Q: The target is the MmcQ/YjbR family DNA-binding protein from Shinella zoogloeoides.

Target sequence: MISDDLVTMALGMPGAQENAHFGKRDFRVGEKIFMSLPDPGRAVLKFTPDQQSMVMETDPGLCAPVPGGWGRKGWTSVYFDGADGERVRELIAAAWRNVAPKRLVTPSLH

Starting nanobody, numbered sequentially: QVQLQESGGGLVQPGGSLRLSCAASGTDFDFFHAGWYRQAPGKERELVASIIDKVNRGYAESVEGRFTISRDNVKNTLYLQMNSLKPEDTAMYYCRDEVTASWGQGTQVTVSS

Predicted structure:
């Protein structure tokens, strides 16, 4: 089931934690949401506006901006029914990277 | 970061109603993932109502059918309509924007006979 695959991918990200509000699941790092699962077959991911535009161009029909100001800031619905698993994994990692504390994105170099 | 300010709390008799407001400051704001929490003295803060992706709503069992969460994007305001209030609803009520993890300062609701 593709929904469970997204959960596994999100929780595999460093520092990622799951939260649930009345059965609606979201995934956070540093208390900030990078992915939510508001409906069956739809995830919301924190993209940058440039990433959002790029994905809409390269993967027609895969995603759409969320309505309003958050969509303009890059928050994007991804319709993952029938989507390629490796592509979705890349998108989740990109969303996580946009939100994660810098220390998790650029590990300490000794 | 958004700054949030709750209002509309107060003293009310059992069976009464209150409408809480949470005003957001900041440019281009829209309540997208947000919730109302409450904390009674000596208890943990608990989620009582949530809006997810601006359309999905959820409620704790203890308030379902009595409380309604809503938002007004023109006023940049999140609401909690509280009806049929009971003494056990007495608490400090907080709004939270889940996207930014921002909290309001709270508004006191006291339900006493």

A: All structures and binding outcomes here are computed predictions, not measurements.

Q: What does Y59L do in the binder's CDR2?

A: Predicted affinity is lower, so Tyr59 stays. The tyrosine only grazes target Phe22, yet with leucine the model cannot place the binder reliably. So light a contact does not explain the loss.

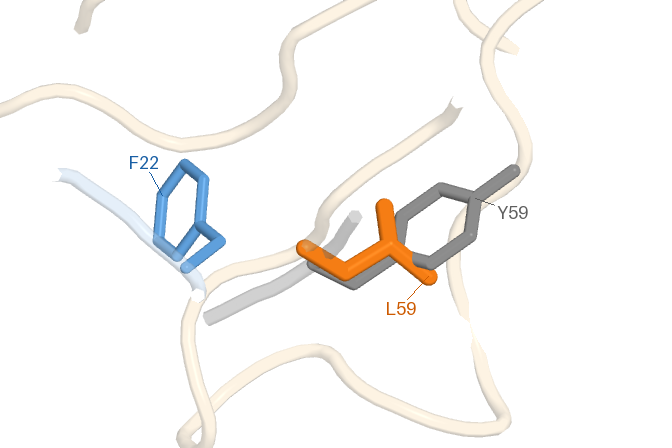
Y59L beside target Phe22, with the old side chain gray, the new one orange and the target blue. The close-ups each come from a single predicted structure, whose polar contacts are dashed; the description keeps to bonds found in a majority of the models.

Q: And D30F, in CDR1?

A: This change is expected to hurt and is set aside. Binder Asp30 hydrogen-bonds to target Trp70 through its backbone, which phenylalanine could also do. The variant's placement is uncertain, leaving the cause unclear.

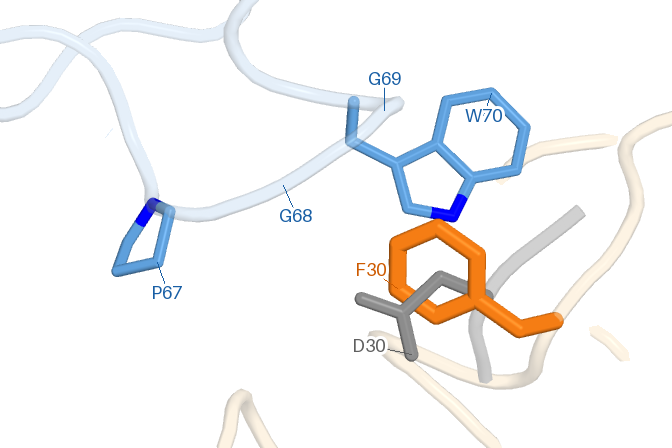
D30F with target Pro67, Gly68, Gly69 and Trp70.

Q: How does I52E fare in CDR2?

A: It is predicted to diminish binding. Binder Ile52 rests against target Lys24, and although glutamate could pair with lysine, no dependable complex emerges. The position may need nonpolar contact with the lysine's carbon chain.

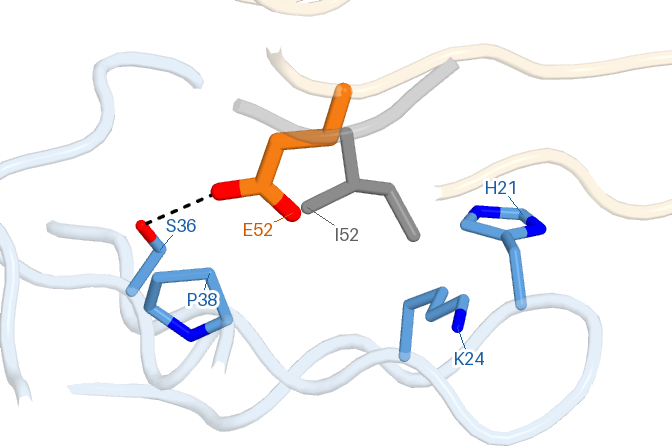
I52E with target His21, Lys24, Ser36 and Pro38.

Q: What about G58Y, in the same loop?

A: The variant is far less likely to bind, by the model. Binder Gly58 just brushes target Phe22, and the tyrosine version finds no settled position. There may be too little room for a ring.

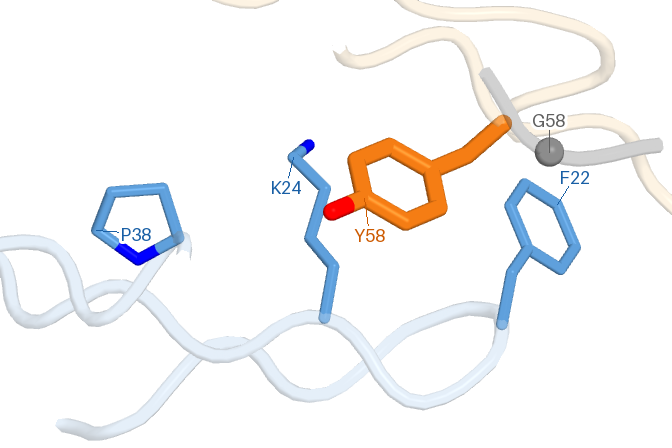
G58Y with target Phe22, Lys24 and Pro38.

Q: What happens with F29S/D30F/V99W, across CDR1 and CDR3?

A: Together they are predicted to boost binding, and this becomes the parent sequence for further changes. Binder Val99 touches target Trp70 and Trp75; the larger Trp99 also reaches target Val44 and Val66, plausibly covering this hydrophobic patch better. Binder Ser29 still meets target Trp70 and adds a hydrogen bond to target Lys73, while binder Phe30 keeps the backbone bond.

Elsewhere, binder Thr100 gains contact with target Trp70, and binder His33 leaves target Ile33. No single change can take the credit, but D30F, unfavorable alone, is tolerated in this company.

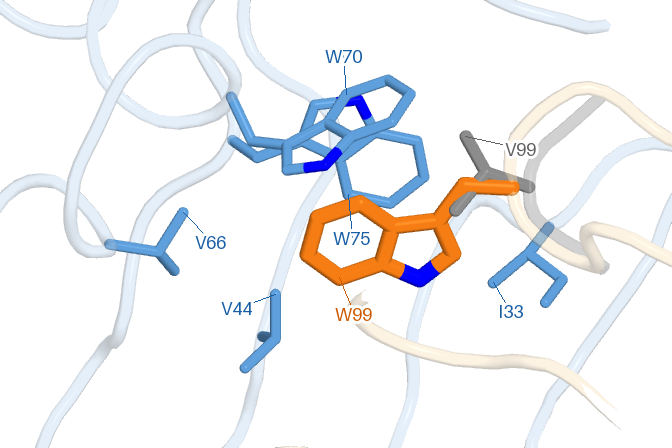
V99W with target Ile33, Val44, Val66, Trp70 and Trp75.

Q: How does G58D/D97E/T100L compare with that parent sequence?

A: It is predicted to destabilize the complex and is dropped. Binder Asp58 leans on target Phe22 and forms a salt bridge with target Lys24. In CDR3, Glu97 meets target Trp70 more fully than Asp97, and Leu100 keeps threonine's contact there. However, binder His33, Tyr37 and Ser50 all lose hydrogen bonds to target His21, which may outweigh the gains.

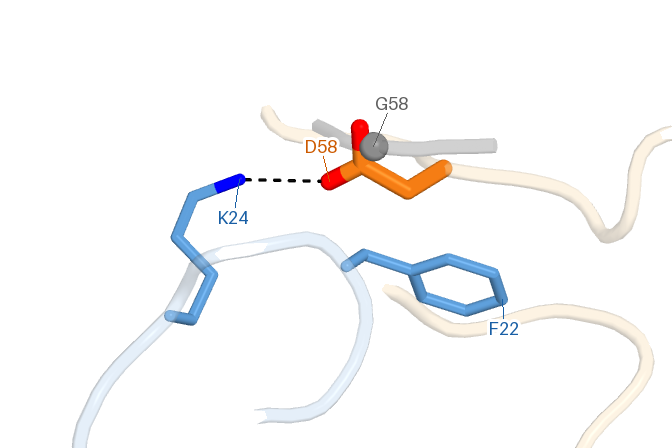
G58D with target Phe22 and Lys24.

Q: What does H33A do in CDR1?

A: Predicted affinity is much lower. In the parent sequence, His33 hydrogen-bonds to target His21 and lies against target Asp26. Alanine lacks both the polar ring and its reach, and the binder's placement becomes unreliable, suggesting that these contacts help anchor it.

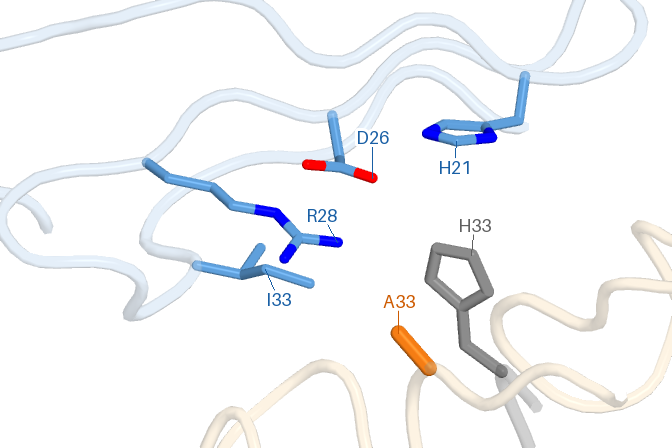
H33A with target His21, Asp26, Arg28 and Ile33.

Q: And T100Y, in CDR3?

A: It is expected to help greatly and joins the parent sequence. Whereas binder Thr100 sits against target Trp70, Tyr100 lies on target Trp75. Binder Phe32 gains target Val44 and Trp75, and binder Asp28 forms a salt bridge with target Lys73. Meanwhile, binder Ser29 and Trp99 leave target Trp70, and Trp99 also leaves target Val66. The new aromatic pairing seems to reseat both loops more favorably.

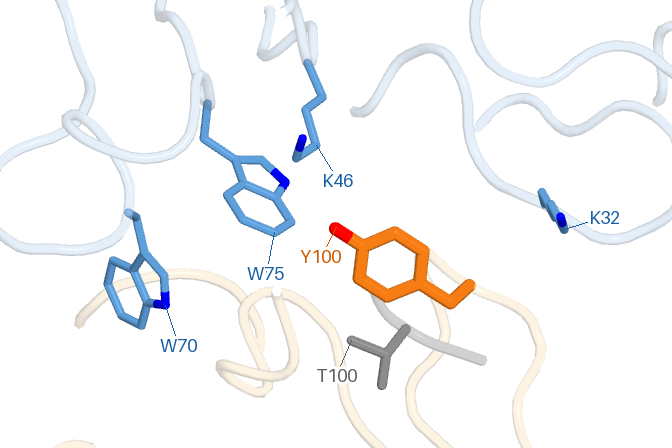
T100Y with target Lys32, Lys46, Trp70 and Trp75.

Q: What comes of F32W/N56W/Y100F, one change in each CDR?

A: This variant is more likely to bind, by the model, and becomes the parent sequence. Binder Trp32 keeps the target's Val44, Trp70 and Trp75, trading its Val66 for Ser36 and Pro38. Binder Asn56 only skims the surface, but Trp56 rests on target Phe22 and Lys24. Binder Phe100 holds target Trp75 and adds target Lys46, and binder Trp99 gains target Phe34. Broad rings probably suit these largely nonpolar surfaces, though the three contributions cannot be separated.

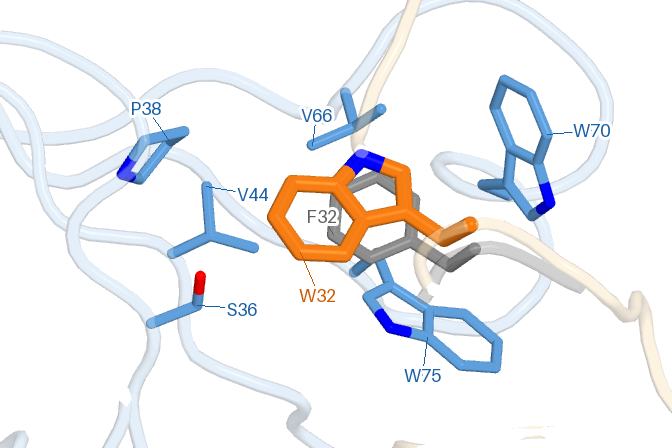
F32W with target Ser36, Pro38, Val44, Val66, Trp70 and Trp75.

Q: How about D28E/S29A/A101I?

A: These changes are predicted to diminish binding sharply, with no trustworthy structure. In the parent sequence, Asp28 grazes target Lys73 and Trp75, Ser29 has no consistent partner, and CDR3's Ala101 nestles against target Glu31 and Lys32. Isoleucine might crowd that spot, but its effect is not isolated.

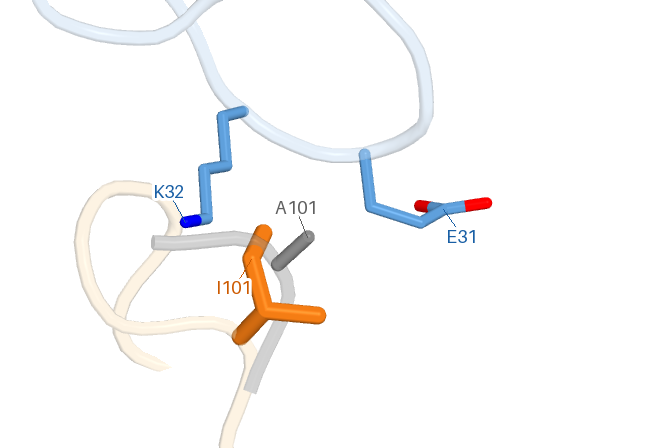
A101I with target Glu31 and Lys32.

Q: And S29H/R96Y/A101P?

A: Predicted affinity is far lower, and the binder's position is unresolved. Replacing Arg96 in CDR3 removes its salt bridge to target Glu31, though also a like charge near target Arg28. Proline at binder position 101 could distort the loop, and a role for binder His29 cannot be excluded.

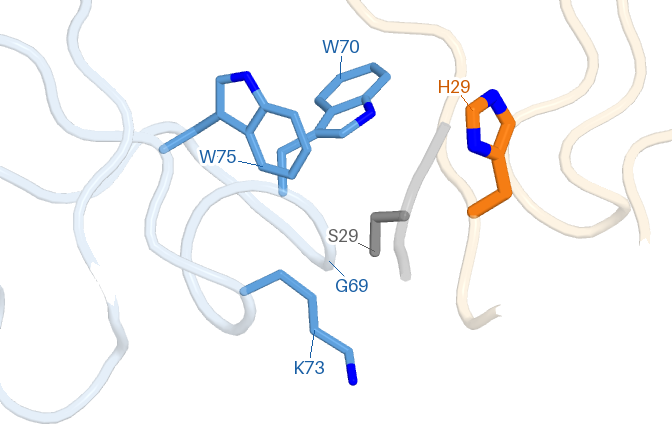
S29H laid onto the parent sequence's pose, with target Gly69, Trp70, Lys73 and Trp75.

Q: What does F100K do by itself?

A: It is predicted to destabilize the complex severely. Binder Phe100 lies against target Lys46 and Trp75, whereas Lys100 shifts to target Trp70, near the like charge of target Lys73. Binder Trp99 returns to target Val66 and Trp70, and binder Trp32 swaps the target's Ser36, Pro38 and Val44 for its Pro67. Lost aromatic contact and charge repulsion probably both contribute.

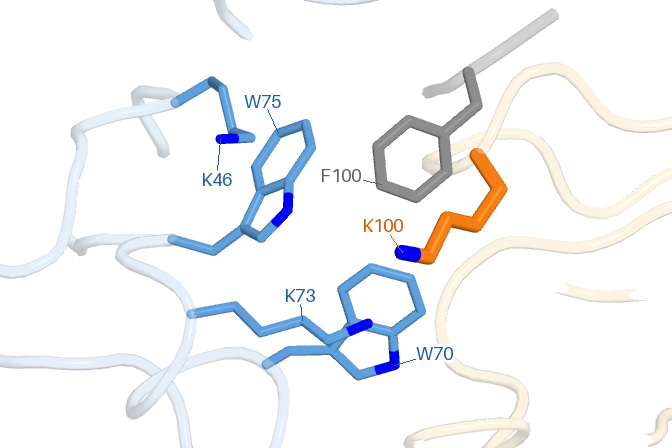
F100K with target Lys46, Trp70, Lys73 and Trp75.

Q: What is the outcome for D28H/G58A/F100N?

A: By the model, it is much less likely to bind, and no clear arrangement appears. Binder Asp28 and Gly58 touch the target only lightly, while small, polar Asn100 replaces the ring on target Lys46 and Trp75. That loss is a plausible cause, as is crowding at binder position 58.

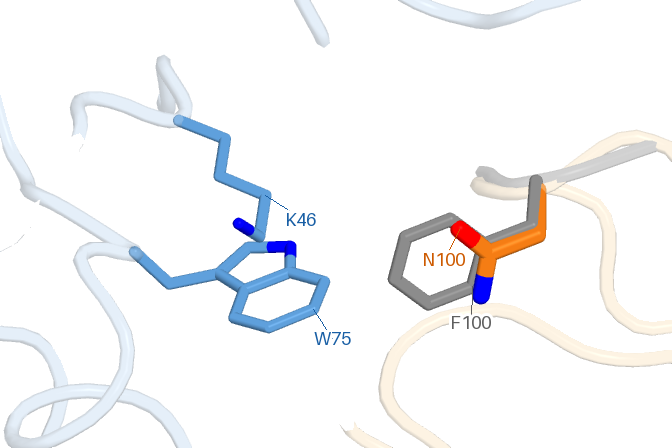
F100N laid onto the parent sequence's pose, with target Lys46 and Trp75.

Q: How does D28E/G58T/W99N fare?

A: It is expected to hurt badly, and the model cannot dock it convincingly. In the parent sequence, Trp99 hydrogen-bonds to the backbone of target Ile33 and sits among the target's Ile33, Phe34, Ser36, Val44, Leu45, Lys46 and Trp75. Asparagine is probably too small to fill that space, although the changes at the two lightly contacting positions may add to the loss.

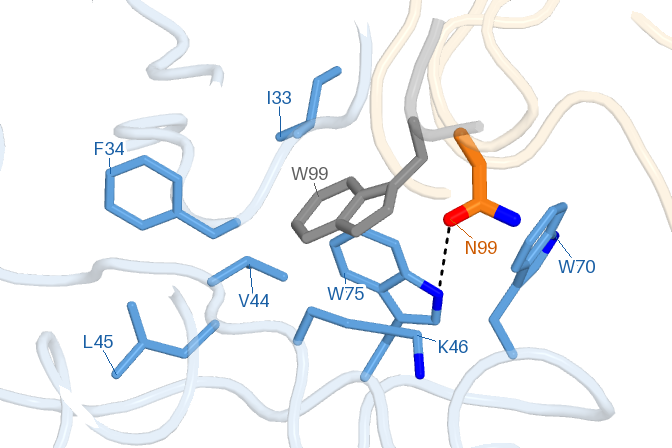
W99N with target Ile33, Phe34, Val44, Leu45, Lys46, Trp70 and Trp75.

Q: What about S29A alone?

A: Predicted affinity is essentially unchanged, so the parent sequence keeps Ser29. Alanine touches target Trp70 and Lys73, where serine has no steady partner, but added contact need not bring a benefit. This suggests that the loss with D28E/S29A/A101I involves its other changes.

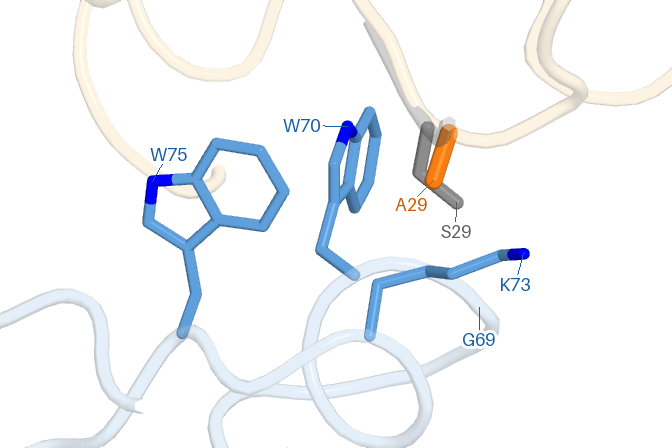
S29A with target Gly69, Trp70, Lys73 and Trp75.

Q: And D28G/I52T/R96K?

A: The combination is predicted to diminish binding greatly. Binder Lys96 lacks arginine's salt bridge to target Glu31 yet stays near the positive target Arg28. Binder Thr52 loses isoleucine's hold on target Lys24, and binder Gly28 only brushes target Lys73. Binder Trp32 also slips from the target's Ser36, Pro38 and Val44 to its Val66. New contacts from binder His33 to target Asp26 and binder Glu98 to target His21 apparently do not compensate.

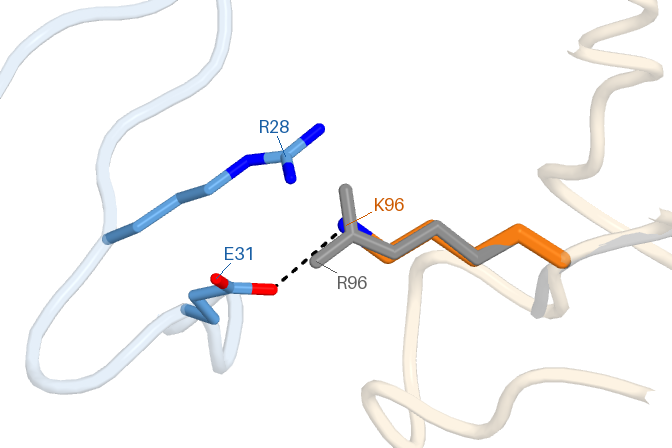
R96K with target Arg28 and Glu31.

Q: What happens with W32I/Y59F/R96Y?

A: Predicted affinity is much lower, with no reliable placement. Binder Ile32 probably cannot span target Ser36, Pro38, Val44, Trp70 and Trp75 as tryptophan does, and binder Tyr96 cannot form the salt bridge to target Glu31. Y59F removes a hydroxyl from a residue at the interface's edge. Each change's share is unknown.

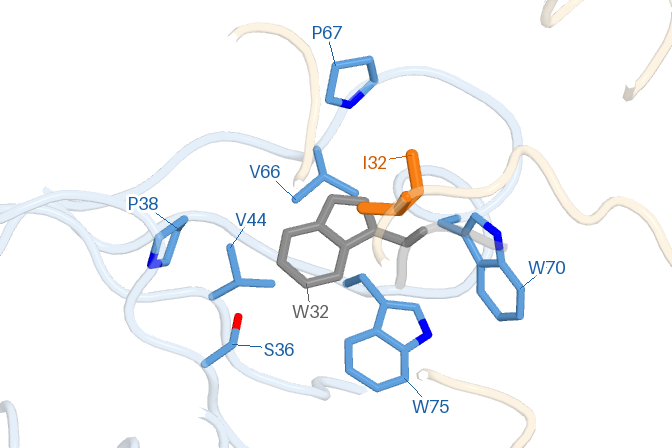
W32I with target Ser36, Pro38, Val44, Val66, Pro67, Trp70 and Trp75.

Q: How about F31S/I52T/Y59F?

A: This set is predicted to destabilize the complex strongly, leaving its geometry uncertain. Binder Phe31 and Tyr59 only skim target Trp70 and Phe22, respectively, while binder Ile52 rests on target Lys24. Another polar replacement for Ile52 fits the earlier losses, though Phe31 might also support the shape of CDR1.

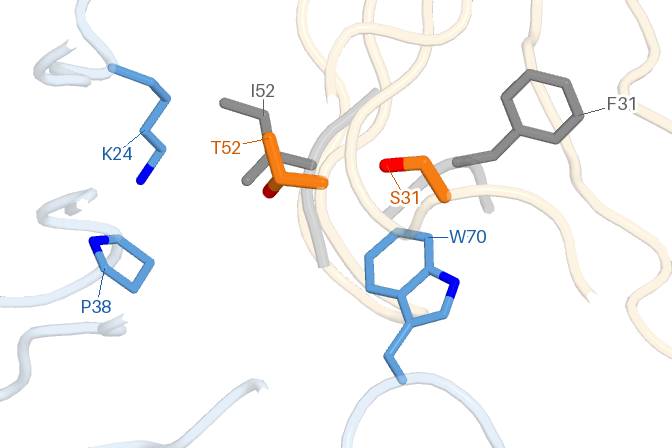
I52T and F31S with target Lys24, Pro38 and Trp70.

Q: Which design is best overall?

A: It carries F29S/D30F/F32W/N56W/V99W/T100F, with a confidently modeled interface and far higher predicted affinity than the start.

Its sequence is: QVQLQESGGGLVQPGGSLRLSCAASGTDSFFWHAGWYRQAPGKERELVASIIDKVWRGYAESVEGRFTISRDNVKNTLYLQMNSLKPEDTAMYYCRDEWFASWGQGTQVTVSS

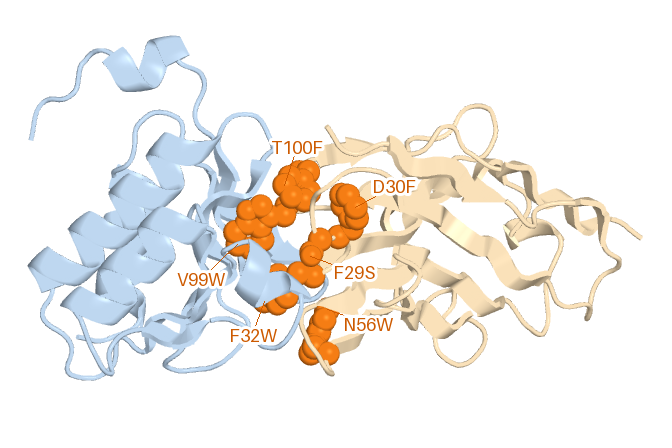
The final complex, with the target pale blue, the binder pale orange and side chains that differ from the start as orange spheres.

Q: What does this target want from a binder?

A: The predictions favor large aromatics on the target surface around Val44 and Trp75: binder Trp32, Trp99, and phenylalanine or tyrosine at position 100, where single changes give the clearest evidence. Near target Phe22 and Lys24, they favor nonpolar contact from binder Leu47, Ile52, Trp56 and Ala60.

They also favor keeping the polar anchors. Binder His33, Tyr37 and Ser50 hydrogen-bond to target His21, and the backbone of binder Phe30 bonds to target Trp70. Binder Asp53, Arg96 and Glu98 form salt bridges with target Arg42, Glu31 and Arg28, respectively.

In the binder, position 29 accepts serine or alanine. The model disfavors alanine at 33, glutamate at 52, tyrosine at 58, leucine at 59 and lysine at 100. Less certainly, because those changes come in groups, it also argues against shrinking Trp32 or Trp99, putting other side chains at 58, and replacing Arg96 or Ala101.